Fitting a helical minibinder to the strands of YigI

A binder that lies across a row of beta strands has to cover nonpolar side chains without stranding the polar groups between them. This site on YigI, a medium/long-chain acyl-CoA thioesterase from Acidobacteriota, posed that problem with valines and isoleucines set among threonines and aspartates, and with arginines and lysines in the adjoining loops.

The target sequence was: MIEEKTIEREISEAQKKRAADSMRKNPFAKLIGMKLIDLKPAEATVQIEMRDELRQPHGILHGGVTATLIDTAMAYAVITCLTEAEKASTVDLTVHYLRPHSEGAFSCTAKIVRAGKRILTVSADVFNEQGKLFATAISTYMKL

The starting minibinder, 89 residues long, was: GIIEALINSNLEEAEKIVRKVTGGNFEKTKALYKAFFKRLEKVAGDDDSDADIALILKIATLILEAKVKKIAAEDDDITEEQVKELAQQ

Binder helices 3 and 4 and their neighbouring loops formed the initial interface. Each step mutated the running best, beginning with this design. All structures and binding effects here came from computational prediction, not laboratory measurement.

In step 1, the loop mutation D75G left the binder's predicted hold looser than at the start. D75 had formed a salt bridge with target R99, and the variant had no reliable bound pose. Glycine removes the charge and adds flexibility, either of which could have mattered.

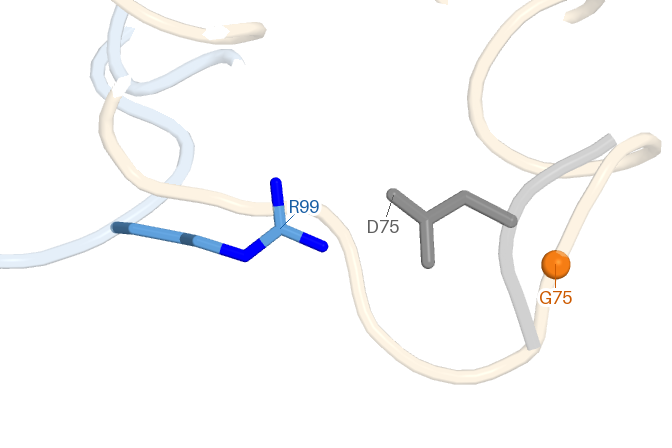
D75G is overlaid on the earlier pose near target R99, with the old side chain gray, the new residue orange and target residues blue. Each close-up shows one of several predicted models, with close polar atoms joined by dashes; the discussion ignores those that don't recur across predictions.

Step 2, E41S+I71Y, honestly looked like a setback in the prediction. On helix 3, E41 had paired with target R114 and hydrogen-bonded to the backbone of target K117. On helix 4, I71 had rested against target L98, L133 and T136. The mutant could not be placed confidently, and neither change could be blamed alone.

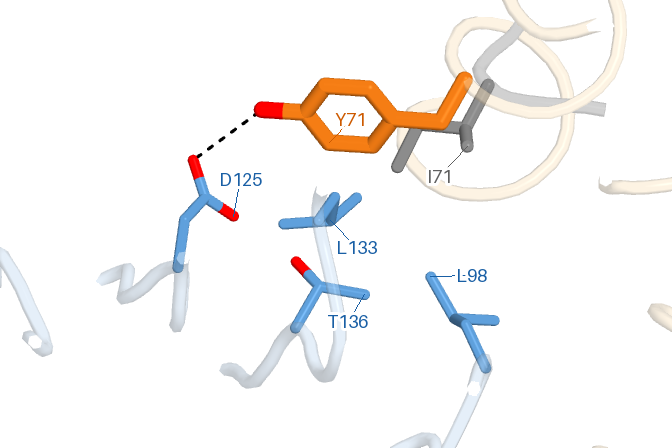
I71Y is shown with target L98, D125, L133 and T136.

The D75W variant of step 3 was a worse predicted binder than the running best, and its position was uncertain. Since both a tiny and a bulky replacement had fared poorly, losing the charge that paired with target R99 was the likely common cause.

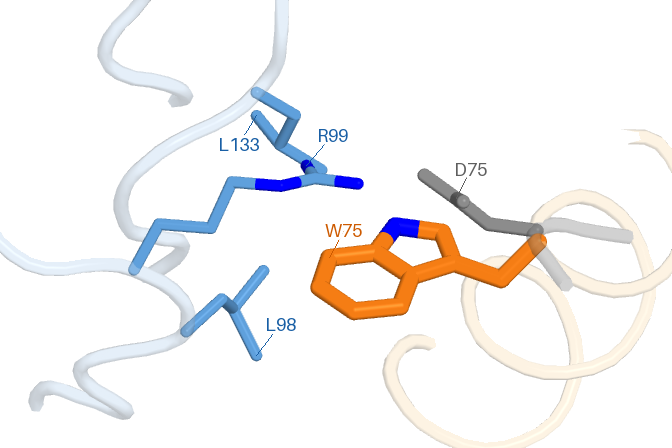
D75W is overlaid on the earlier pose beside target L98, R99 and L133.

In step 4, I78E+L86Y loosened the modelled grip. The binder's loop residue I78 had leaned on target R99, while L86 on helix 5 had no consistent partner. A glutamate near an arginine might seem attractive, but there was no trustworthy pose to show what either new side chain did.

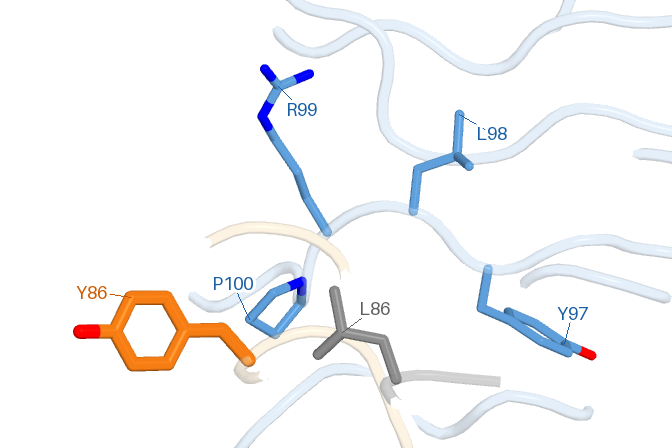
L86Y is overlaid on the earlier pose beside target Y97, L98, R99 and P100.

Step 5, K67S+I78S, also looked like a move backward for predicted binding. K67 on helix 4 had made a salt bridge to target D125 and a hydrogen bond to target T136. Serine was probably too short to replace those links or the contact of I78 with target R99, although the variant's placement was unresolved.

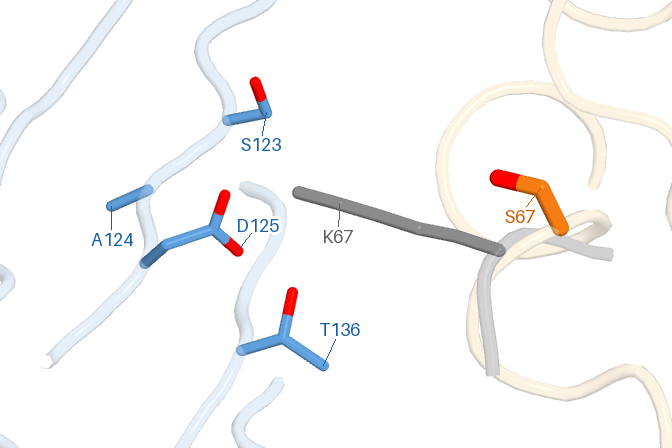
K67S is overlaid on the earlier pose near target S123, A124, D125 and T136.

The A60V variant of step 6 was computed to bind less well than the running best. A60 on helix 4 had only grazed target I138 and T140. Valine may have crowded that spot or suited the helix less well, but no dependable pose emerged to say. The starting design remained the running best.

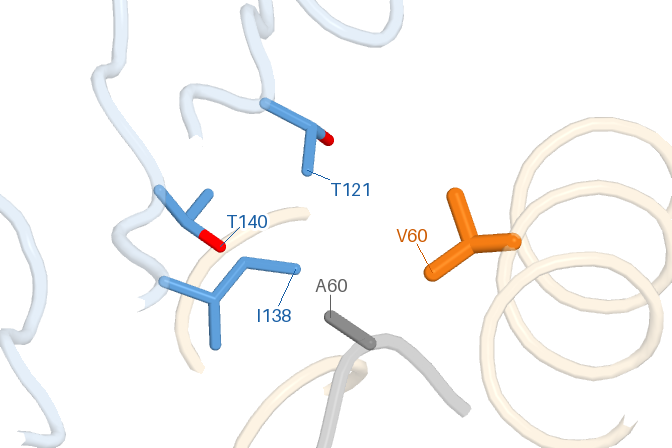
A60V is overlaid on the earlier pose beside target T121, I138 and T140.

In step 7, K34L+F37L made the predicted hold far tighter. On helix 3, K34 had touched target V113, and F37 had lain against target R114 and I119. Both leucines now settled on R114, plausibly because the carbon stem of an arginine suits aliphatic packing. Elsewhere, binder L57 gained contact with target D92 and binder K30 left target V113. The two mutations shared the credit and were carried forward.

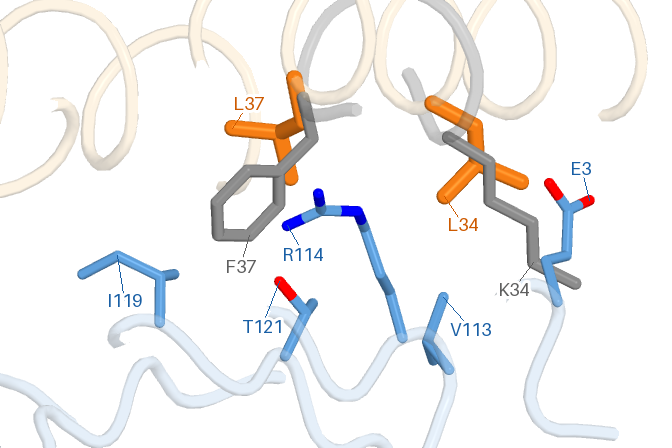
K34L and F37L are shown with target E3, V113, R114, I119 and T121.

Frankly, the L57H+L64S mutant of step 8 looked like a large predicted loss. On helix 4, L57 had covered target V91, D92 and T140, and L64 had nestled among target T94, H96, T136, A137 and I138. Histidine now touched and hydrogen-bonded to D92 alone, while serine kept only a hydrogen bond to H96. The new polar links apparently could not repay the lost packing.

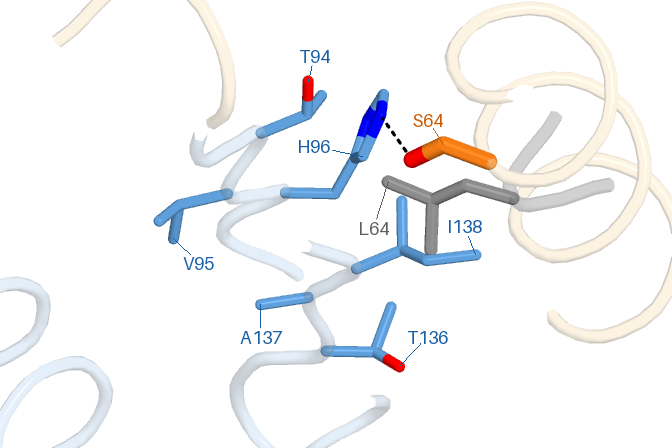
L64S is shown with target T94, V95, H96, T136, A137 and I138.

Step 9, S49I+K67L, gave a far worse predicted binder than the running best, with no convincing pose. Binder S49, in a loop, had lacked a steady contact. Leucine could not reproduce the polar bonds of K67 to target D125 and T136. Together with step 5, this suggested that the lysine mattered, though it was never changed alone.

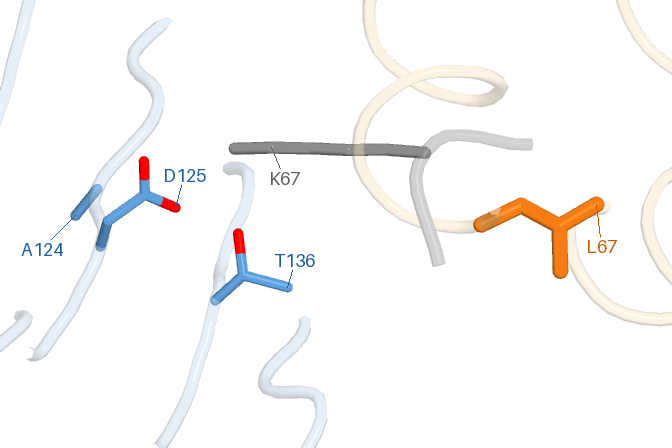
K67L is shown with target A124, D125 and T136.

In step 10, K38D tightened the computed hold and joined the running best. K38 on helix 3 had merely brushed target R114, whereas aspartate formed a salt bridge with it. Replacing a like charge with an opposite one probably explained the gain. Binder L37 also reached target I119, and binder E41 added hydrogen bonds to the backbone of target R118 and I119.

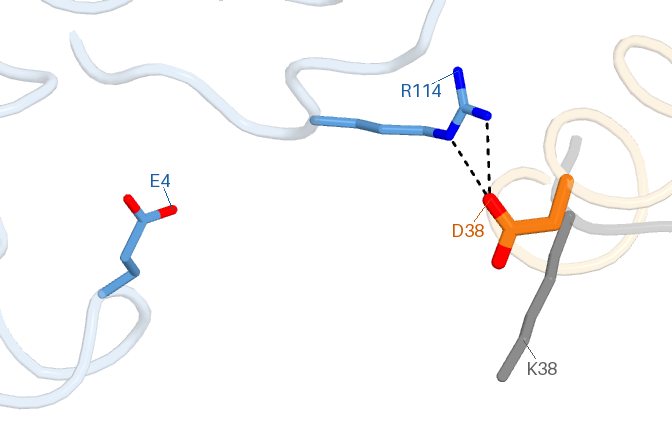
K38D is shown with target E4 and R114.

The I63V+A87N mutant of step 11 looked like an improvement in the prediction, and both changes were kept. On helix 4, valine preserved the contact of I63 with target I138. On helix 5, where A87 had no regular partner, asparagine lay against target H96 and Y97 and hydrogen-bonded to the Y97 backbone. Binder I53 lost touch with target M142. The new amide bond to the strand was a plausible source of the gain, but its effect was not isolated.

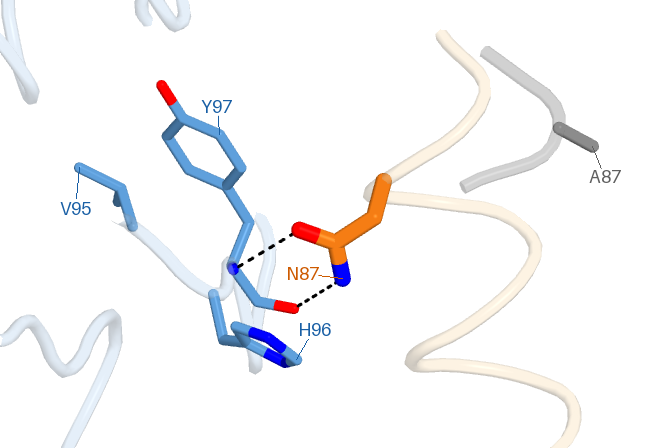
A87N is shown near target V95, H96 and Y97, with the old binder overlaid on the new pose.

In step 12, E41D+L64I was predicted to bind about as well as the running best, which stayed in place. The shorter D41 retained the salt bridge to target R114 and hydrogen bonding with target K117, but no longer reached the backbone of target R118 and I119. I64 kept the leucine's partners except target T94. Preserving the chemistry at both positions seemed to be enough.

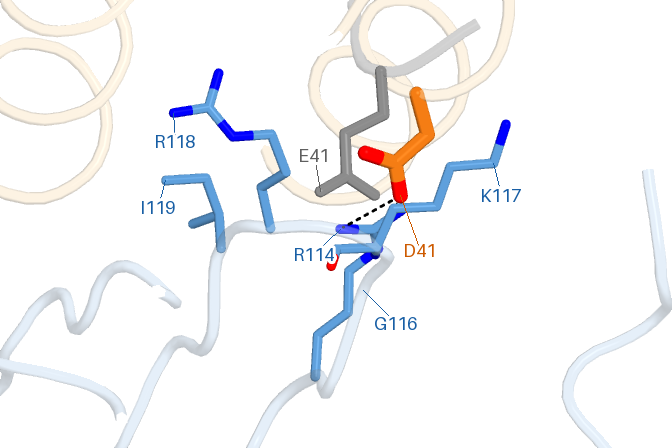
E41D is shown with target R114, G116, K117, R118 and I119.

Step 13, L34Y+I78W, left the modelled hold looser. Tyrosine added target V113 to the existing R114 contact, and tryptophan traded target R99 for L98. Meanwhile binder Y33 lost its hydrogen bond and packing with target T121, and binder I56 left target I119. The larger rings may have shifted the fit.

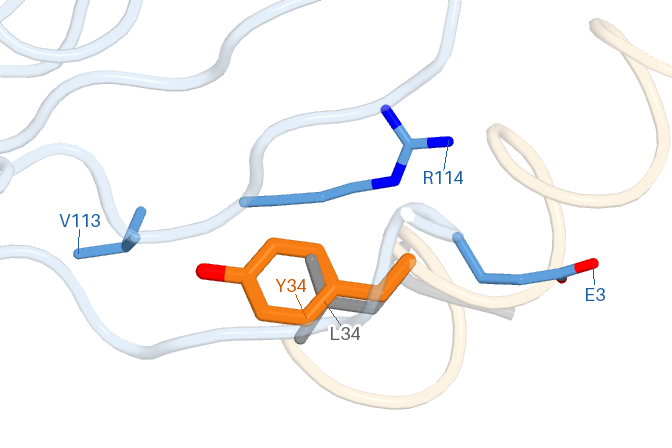
L34Y is shown with target E3, V113 and R114.

Honestly, the prediction for step 14, D48T+L57Y, looked like a wash, and the pair was not kept. In the binder loop, threonine gave up the salt bridge of D48 to target R118 but still touched target M142. Y57 kept target D92 while losing V91 and T140. New contacts, including binder I56 with target T140 and binder L64 with target V95, may have compensated. Binder Y33 and I56 lost the same partners as in step 13, so those losses alone did not explain that earlier result.

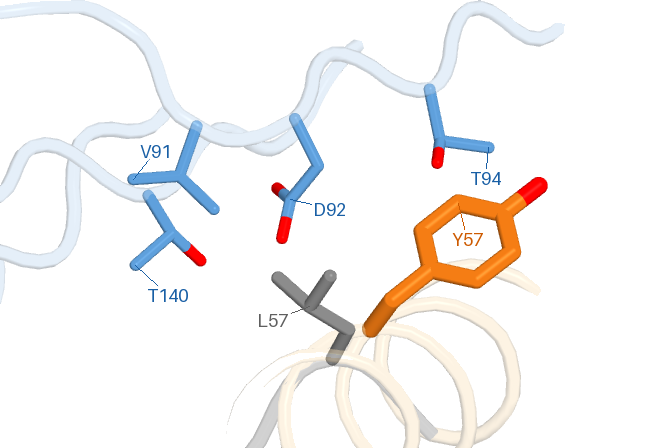
L57Y is shown with target V91, D92, T94 and T140.

The D48I+A72I variant of step 15 was a better predicted binder than the running best and replaced it. I48 exchanged the salt bridge for packing against target R118, I119 and M142, while position 72 on helix 4 had no lasting target contact before or after. Nonpolar coverage at 48 was the likelier explanation, though an indirect contribution from I72 remained possible.

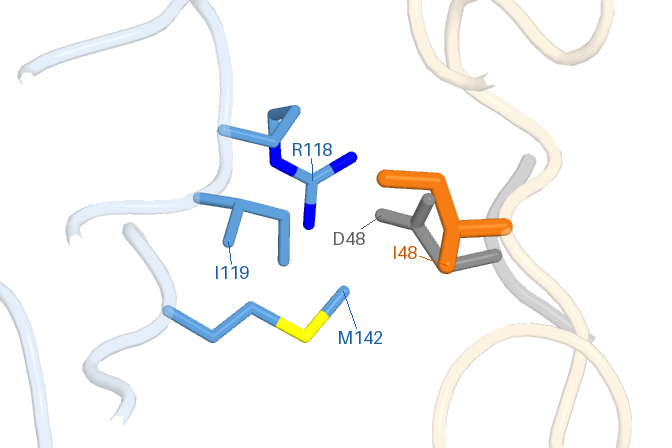
D48I is shown with target R118, I119 and M142.

In step 16, I53F+L57R left the expected hold about as it was, so the running best stood. On helix 4, I53 had been touching target M142 again, and phenylalanine extended that to target V91 and I119. Arginine kept only target D92 of the leucine's partners, and binder Y33 parted from target T121. Gains and losses may have cancelled.

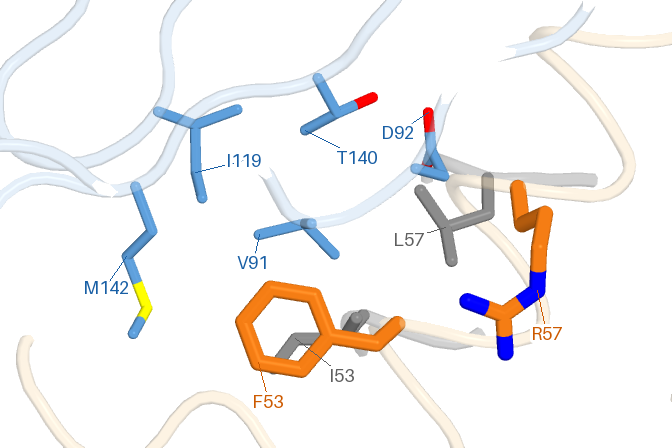
I53F and L57R are shown with target V91, D92, I119, T140 and M142.

The best design overall came from step 15 and carried K34L+F37L+K38D+D48I+I63V+A72I+A87N. It was predicted to bind far better than the start, with a confidently modelled interface.

Its sequence was: GIIEALINSNLEEAEKIVRKVTGGNFEKTKALYLAFLDRLEKVAGDDISDADIALILKIATLVLEAKVKKIIAEDDDITEEQVKELNQQ

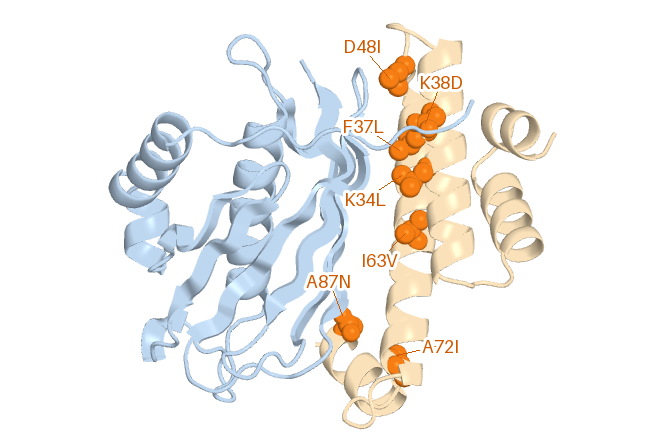
The final complex is shown with the target pale blue, the binder pale orange and side chains that differ from the start as orange spheres.

For this target, the predictions favored aliphatic and acidic side chains around target R114: leucines at binder positions 34 and 37, aspartate at 38 and an acid at 41. Over the strands, they favored leucine or isoleucine at binder position 64, with lysine at 67 to meet target D125. Binder D75 was preferred beside target R99. Isoleucine at binder position 48 and a backbone-bonding asparagine at 87 also belonged to improved designs, each alongside a second mutation.

Binder position 57 accepted tyrosine or arginine in paired changes, without predicted benefit. The predictions argued against removing the acid at 75 or enlarging A60 to valine. With less certainty, because the mutations came in pairs, they also disfavored serine at 41 or 64, losing the lysine at 67, and replacing the isoleucine at 78.